Biochemist: The target is an ACT domain-containing protein from Chryseobacterium: MKKEHKEYTITAYTEDCLGLISRINAIFSRRRISMVNFNMGPVETENIRKFVITIRETEESVQKITRQMEKQVDILEVHYHRNPYFTAIEHAS

The starting minibinder is: DEIAYLRGLANWQAKHLKKRQMNAFQAKDKDAQAITRGHLRDAQRIFNGIDAAARGRVSVGDVMRMIEALQRAAGLPSSEDFEYNPDDDDDD

The two are predicted to dock like this:
């Protein structure tokens, strides 16, 4: 059975610490998942950083990668959502 | 197996600390942030201990004692409340 690839946005809130970007990248690299977009947003509060990551994968793959991210002690919260109609409207959002 | 159980328990414990830390940041409570950061560092040491136990370098009992010590120090829920789900242990 073919598995349908969709676009997902992963949002993670982390403490601001050295090496976290490299550890996040390693999680995606290990699974051979390319990031469509990676954005490190402004500090939400002192020492909290928001990461917004876009990938094109199956939902099963997104679930596994977010569970692996949840195992990182420095990642306080992570969730994802599917981006409806992403290819037509990416610049308009 | 015992290592997979300990990984699940330590992760469950860390999730409580992460929620506490998010709440401390939202409340702008710097003392709570610093205390909880210390507990999260202890949680990281426990994860490292589990990896060492998987390689036979420390005992499972030593890791369990570390988990219980963090539970007491941080006032976390008892490990008896943890519901182990072996389906979450899918490794590549």
């Amino acid at each position: 059975m073919k598995k349908e690839h969709k676009e997902y946005t992963i949002t993670a809130y982390t403490e601001d610490c050295l090496g976290l970007i490299s550890r996040i990248n390693a999680i995606f690299s290990r699974r051979r998942i390319s990031m469509v977009n990676f954005n490190m947003g402004p500090v939400e509060t002192e020492n909290i950083r928001k990461f917004v990551i876009t990938i094109r994968e199956t939902e099963e793959s997104v679930q596994k990668i977010t569970r692996q991210m949840e195992k990182q002690v420095d990642i306080l919260e992570v969730h994802y959502h599917r981006n409806p109609y992403f290819t037509a409207i990416e610049h308009a959002s | 197996d015992e290592i997979a159980y300990l990984r699940g328990l330590a992760n469950w414990q860390a999730k409580h600390l992460k929620k506490r830390q998010m709440n401390a940041f939202q409340a702008k409570d710097k003392d709570a942030q610093a205390i909880t950061r210390g507990h999260l560092r202890d949680a990281q040491r426990i994860f490292n201990g589990i990896d060492a136990a998987a390689r036979g370098r420390v005992s499972v009992g030593d890791v369990m004692r570390m988990i219980e010590a963090l539970q007491r120090a941080a006032g976390l829920p008892s490990s008896e409340d943890f519901e182990y789900n072996p389906d979450d242990d899918d490794d590549d």

Structural biologist: Every structure and outcome here is a prediction, with no measured affinity behind it.

Biochemist: Take K18Y and Q21Y, in the binder's first helix. K18 hydrogen-bonds to the target backbone at E70, Q72 and I75, and Q21 to target E15. Would this mutant be a stronger or weaker candidate?

Structural biologist: Far weaker, it seems, with no reliable binding pose predicted. Tyrosine probably cannot replace a lysine tip that bonds to several carbonyls, though either change could be responsible.

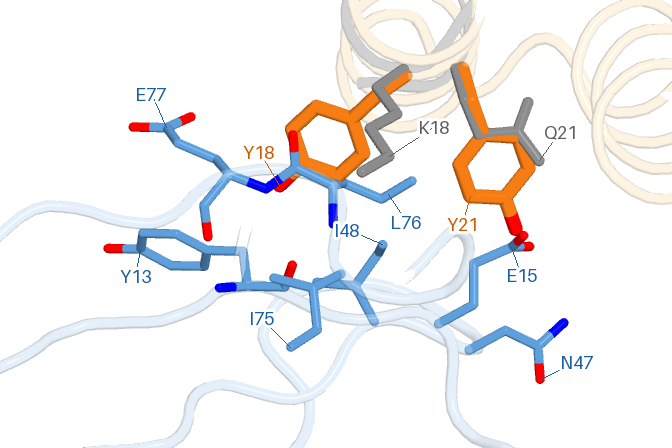
K18Y and Q21Y overlaid on the earlier pose near target E15, I75 and L76, with old side chains gray, new ones orange and target residues blue. Here and below, any dashes link polar atoms that lie close in one sampled model; some don't hold up in repeat predictions, and the text doesn't count them.

Biochemist: L40A and R41M, in the second helix? L40 rests on target V73; R41 has no steady partner. Stronger or weaker than the baseline?

Structural biologist: Weaker, by prediction. Both new residues touch V73, but binder K15 and K18 lose their bonds to target E70. The smaller alanine may let the helices settle differently.

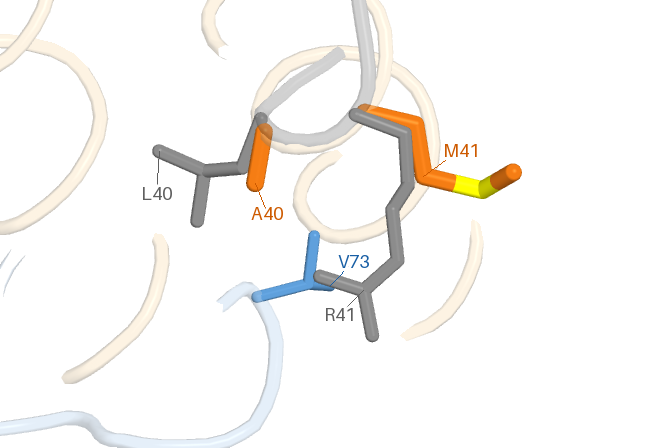
L40A and R41M beside target V73, with the old binder overlaid on the new pose.

Biochemist: Give me a call on K18R, F25W, L40V and Q44K: keep, cut or indifferent? Besides K18's bonds, F25 lies against target E15, N47 and I48, and L40 and Q44 against V73.

Structural biologist: Cut; predicted binding worsens sharply, with no dependable pose. Arginine preserves the charge at 18 but perhaps not the fit, although four changes blur the blame.

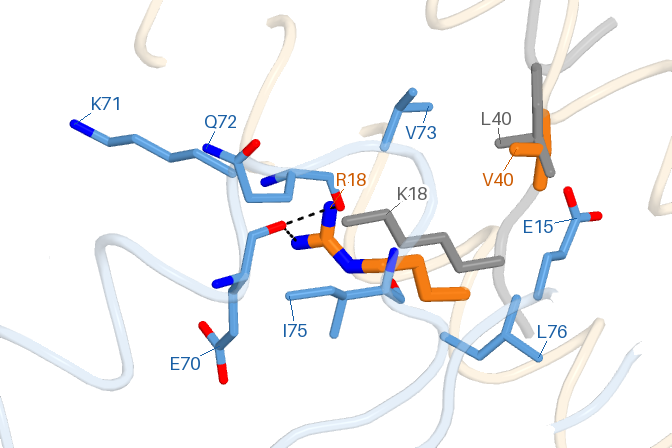
K18R and L40V near target E70, V73 and I75.

Biochemist: Suppose H16F and V60P were present, in the first and third helices, where neither steadily touches the target. Would binding be poorer?

Structural biologist: No, it is predicted to be about as good. Neither new residue engages the target. Binder D92 loses its salt bridge to target R31, apparently at little cost.

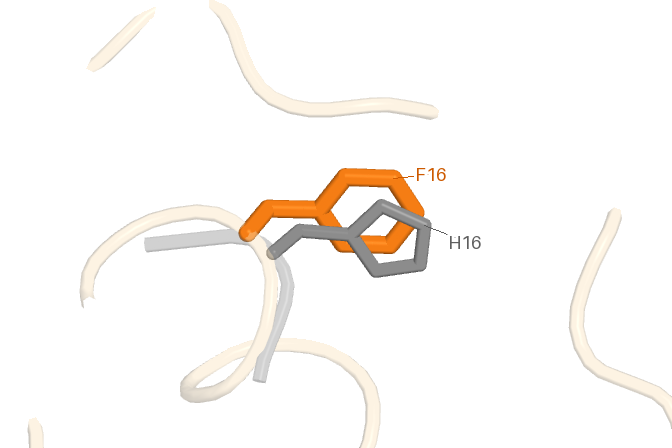
H16F, with no target residue close enough to draw.

Biochemist: What about K18Y with D92Y, replacing the backbone-binding lysine and the tail aspartate paired with target R31? A stronger or weaker candidate?

Structural biologist: Much weaker, it seems; the model cannot place it confidently. Since the tail's bridge looked dispensable, I suspect K18Y.

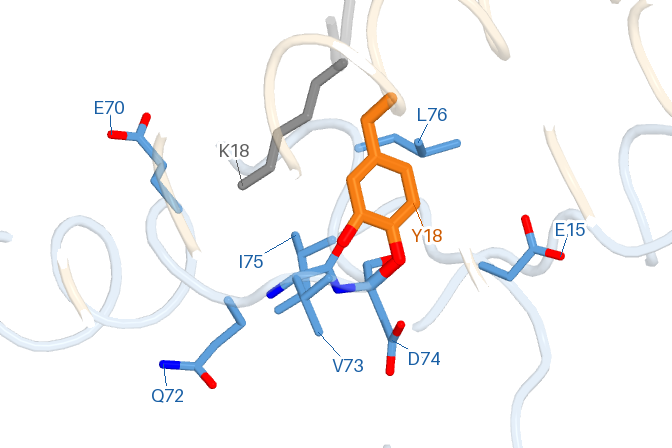
K18Y near target E70, Q72 and I75.

Biochemist: F25Y and R37G? F25 covers target E15, N47 and I48, while R37, in the second helix, forms a salt bridge with E15. Stronger or weaker?

Structural biologist: Neither; predicted on par. The bridge goes, but Y25 hydrogen-bonds to E15 and reaches target L76, which may compensate.

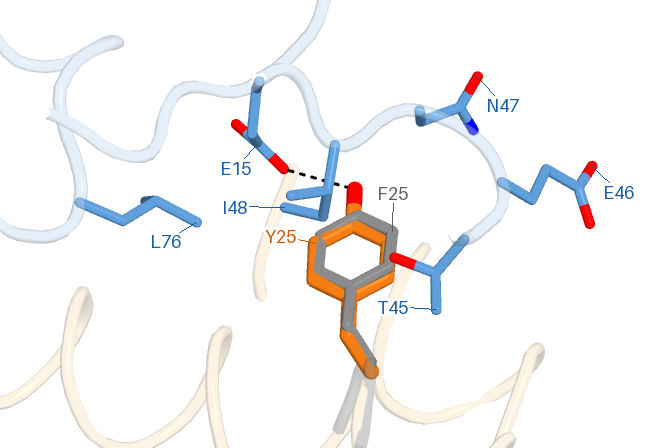
F25Y near target E15, I48 and L76.

Biochemist: Your call on K15R and F25L? K15, in the first helix, pairs with target E70, and F25 has those same three neighbors.

Structural biologist: Indifferent; modelled binding is flat. R15 only grazes E70, and L25 keeps just I48. Neither that bridge nor the ring appears essential.

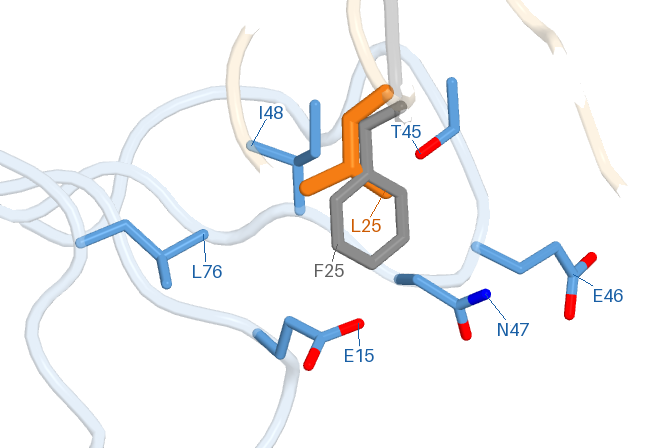
F25L near target E15, N47 and I48.

Biochemist: Suppose we had N11Y, F25R, Q33M and D91E. N11, in the first helix, brushes target E70 and K71, and F25 sits on I48. Q33, in the second, and D91, in the tail, lack steady partners. Poorer binding?

Structural biologist: No, better by prediction, and this becomes the baseline. Y11 lies against target K71, and M33 against E46 and I48. R25 touches Y13 and I48 and forms a salt bridge with E44, while E91 skims R31. Arginine plausibly suits this acidic patch, but the credit is shared.

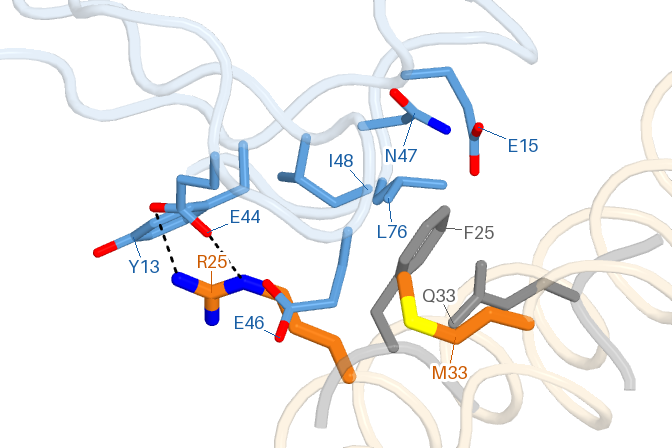
F25R and Q33M near target Y13, E44, E46 and I48.

Biochemist: Next, K28G and A34P. K28, in the loop after the first helix, grazes target E46; A34, early in the second, has no steady contact. A stronger or weaker candidate?

Structural biologist: Stronger, the prediction suggests, so both carry forward. G28 has no partner and P34 only brushes E46, but binder K30 now lies against target T45 and E46. Glycine and proline may reshape the turn.

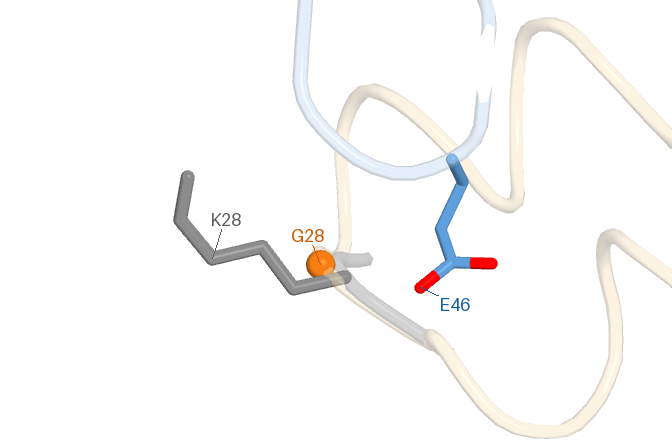
K28G beside target E46.

Biochemist: K18L, R25I, K30N and M33N? These replace the backbone-binding lysine and three residues facing target E44 to I48. Stronger or weaker than the baseline?

Structural biologist: Far weaker, with no trustworthy pose predicted. Leucine's side chain cannot hydrogen-bond and isoleucine cannot form a salt bridge, so several losses probably combine.

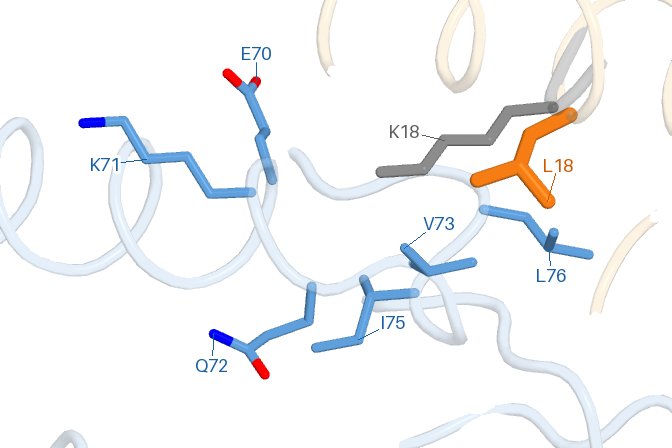
K18L overlaid on the earlier pose near target E70, Q72 and I75.

Biochemist: Keep or cut K18R, M22R, R25K and Q44E? K18 holds the target backbone, M22 touches target Y13, L76 and E77, R25 pairs with E44, and Q44 touches V73.

Structural biologist: Cut; predicted binding falls steeply, and no convincing pose emerges. Arginine at 18 is again suspect, though charging two packing positions could also hurt.

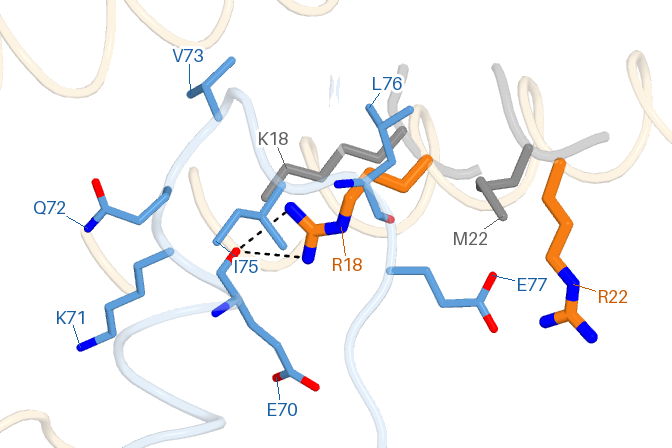
K18R and M22R near target E70, I75, L76 and E77.

Biochemist: Suppose K18A and D92E were present, shortening the lysine and lengthening an aspartate that now just skims target R31. Poorer binding?

Structural biologist: Yes, far poorer in the model. A18 touches only target L76, E92 has no steady partner, and the binder shifts. Its K15 takes up backbone bonds to target E70 and Q72, apparently an inadequate substitute.

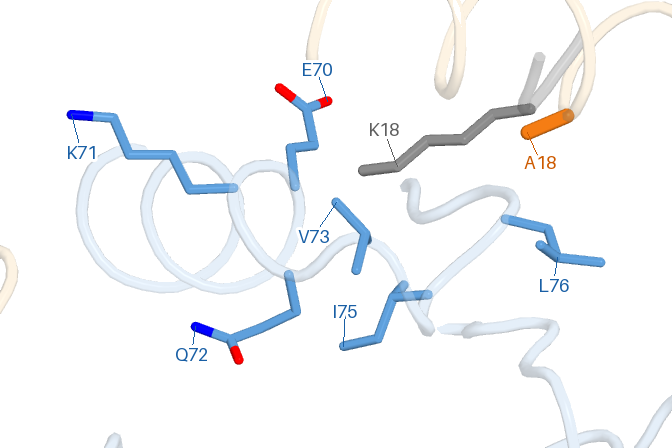
K18A near target E70, Q72, I75 and L76.

Biochemist: L40W and Q44L? Both positions touch target V73, and L40 also meets E15. A stronger or weaker candidate?

Structural biologist: Much weaker, the model suggests. Both new residues reach more of the target, including D74, but the pose shifts, parting binder Y11 from target K71 and binder M22 from target Y13. The bulk probably displaces the helices.

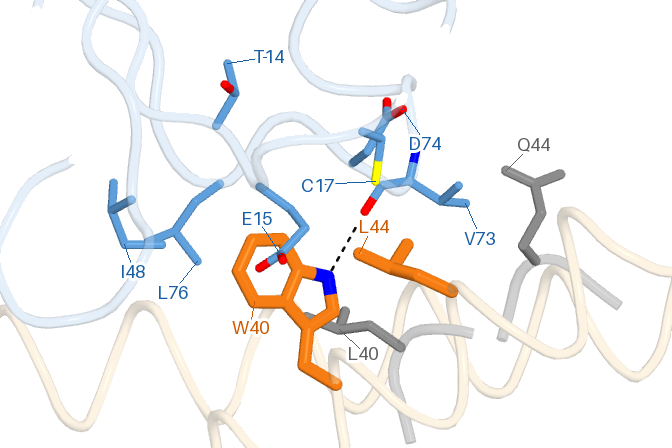
L40W and Q44L near target E15, V73 and D74.

Biochemist: M33I and L40V? M33 lies on target E46 and I48, and L40 on E15 and V73. Stronger or weaker?

Structural biologist: Far weaker by prediction, without a credible pose. Both replacements have less reach and branch near the backbone, which may disfavor the second helix.

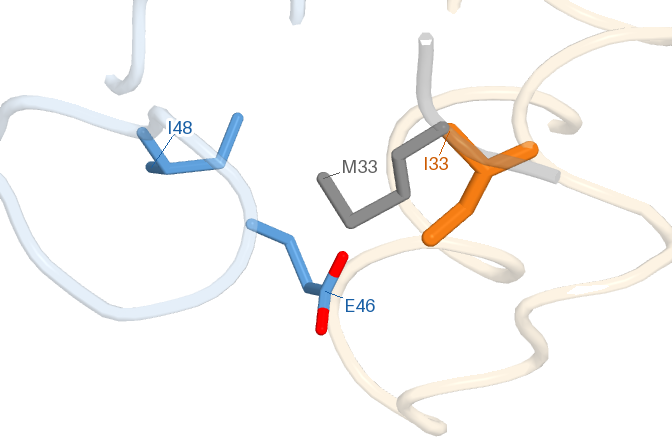
M33I beside target E46 and I48.

Biochemist: Your call on Q21L and F47L? Q21 hydrogen-bonds to target E15 and touches L76; F47, in the second helix, leans on V73.

Structural biologist: Keep; predicted binding improves, giving a new baseline. L21 retains L76 without the hydrogen bond, and L47 hardly meets V73. Binder R25 gains bonds to target T45. Leucine against leucine may help, as may R25's new position; the two changes are not separated.

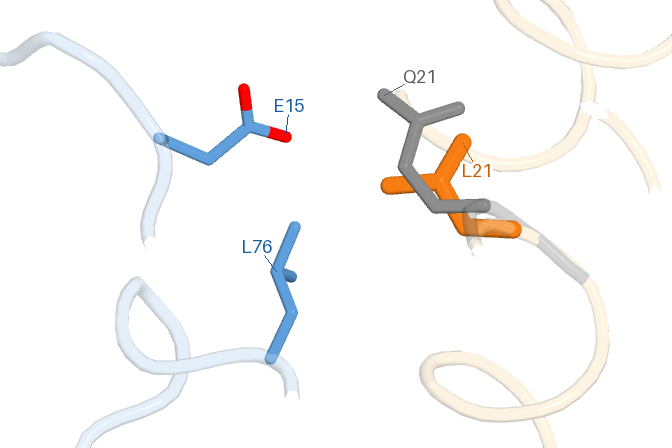
Q21L beside target E15 and L76.

Biochemist: Suppose K18Q and M33R were present. K18 still bonds to the target backbone at E70, Q72 and I75, and M33 touches E46. Poorer binding?

Structural biologist: Yes, far poorer, as predicted here. Q18 bonds to the backbone at Q72, V73 and I75 but misses E70. R33 bonds to the E46 backbone, while binder R25 and R37 lose bonds to that target loop. Neutral glutamine may be a weak stand-in, or R33 may disturb its neighbors.

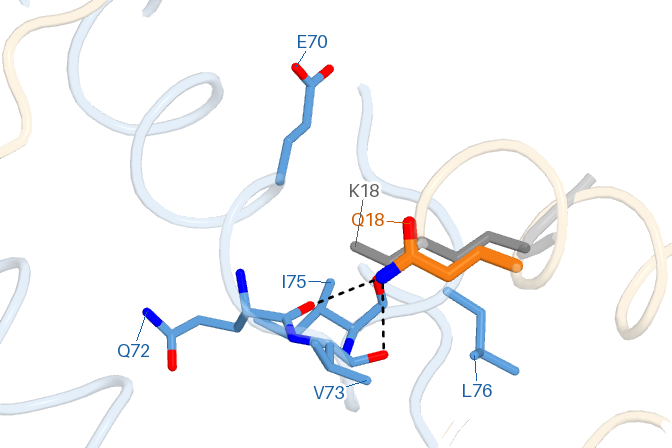
K18Q near target E70, Q72, V73 and I75.

Biochemist: Q44V and D92T? Q44 touches target V73, and D92 brushes R30, R31 and Q68. A stronger or weaker candidate?

Structural biologist: Much weaker, the prediction says. V44 still touches V73, T92 skims Q68 and K71, and binder R25 loses some contact with target T45 and E46. These small differences don't explain so large a drop.

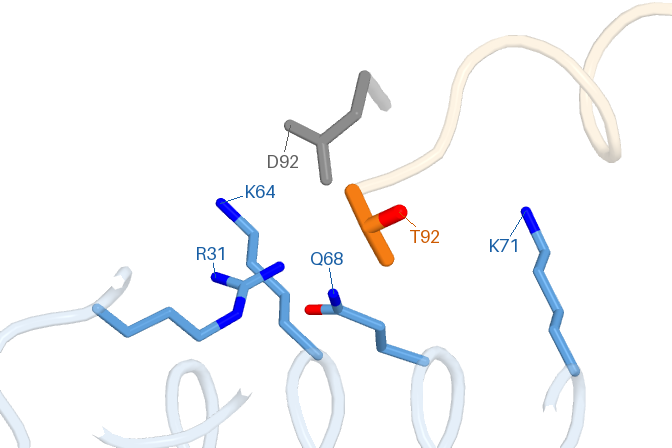
D92T near target R31, Q68 and K71, with the old binder overlaid on the new pose.

Biochemist: K30F and E91D? K30, in the loop, now only grazes target E46, and E91 grazes Q68. Stronger or weaker?

Structural biologist: Neither; predicted about level, so the baseline stays. F30 settles on target T45 and E46, and D91 still brushes Q68. Binder R25 loses a bond to T45, perhaps offsetting the added packing.

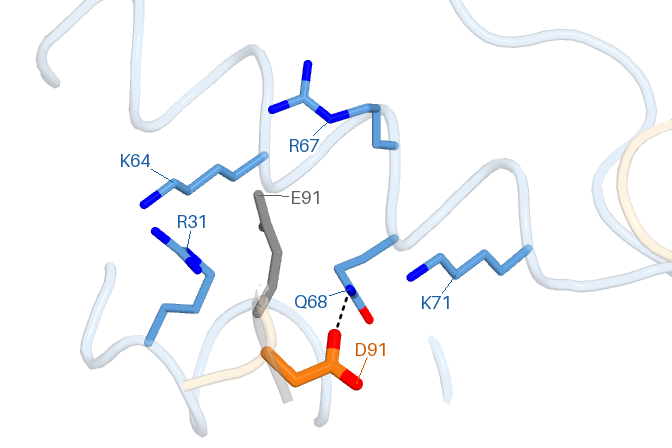
E91D near target R31, R67 and Q68.

Biochemist: Which design comes out best overall?

Structural biologist: The one carrying N11Y, Q21L, F25R, K28G, Q33M, A34P, F47L and D91E, predicted to bind far better than the start: DEIAYLRGLAYWQAKHLKKRLMNARQAGDKDAMPITRGHLRDAQRILNGIDAAARGRVSVGDVMRMIEALQRAAGLPSSEDFEYNPDDDDED

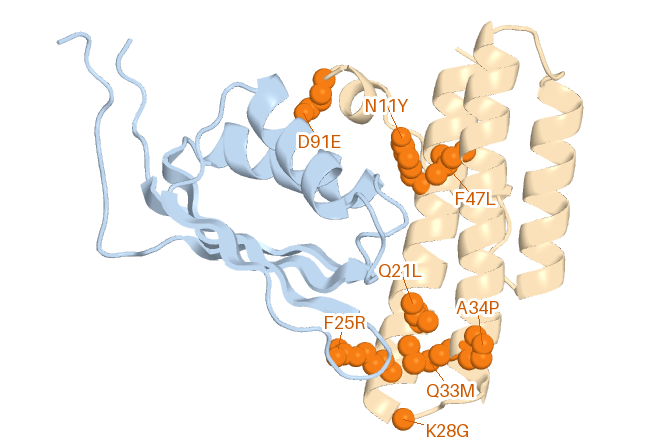
The final complex, target pale blue and binder pale orange, with side chains that differ from the start as orange spheres.

Biochemist: So what does this target want from a binder?

Structural biologist: The predictions favor lysine at binder position 18, bonding to the target backbone at E70, Q72 and I75. Every mutant replacing it fares far worse, though none changes it alone. They also favor nonpolar L21 and M22 against target L76, Y11 against K71, and R25 and M33 along the acidic stretch from E44 to E46, with glycine and proline around the binder's nearby turn. R37 pairs with target E15, but can go when tyrosine occupies 25.

Against target V73, the predictions favor leaving L40 and Q44 in place: smaller, bulkier, branched or charged replacements appear only in poorer mutants. Avoid adding bulk there just to gain contacts, and expect little from salt bridges at binder K15 or D92.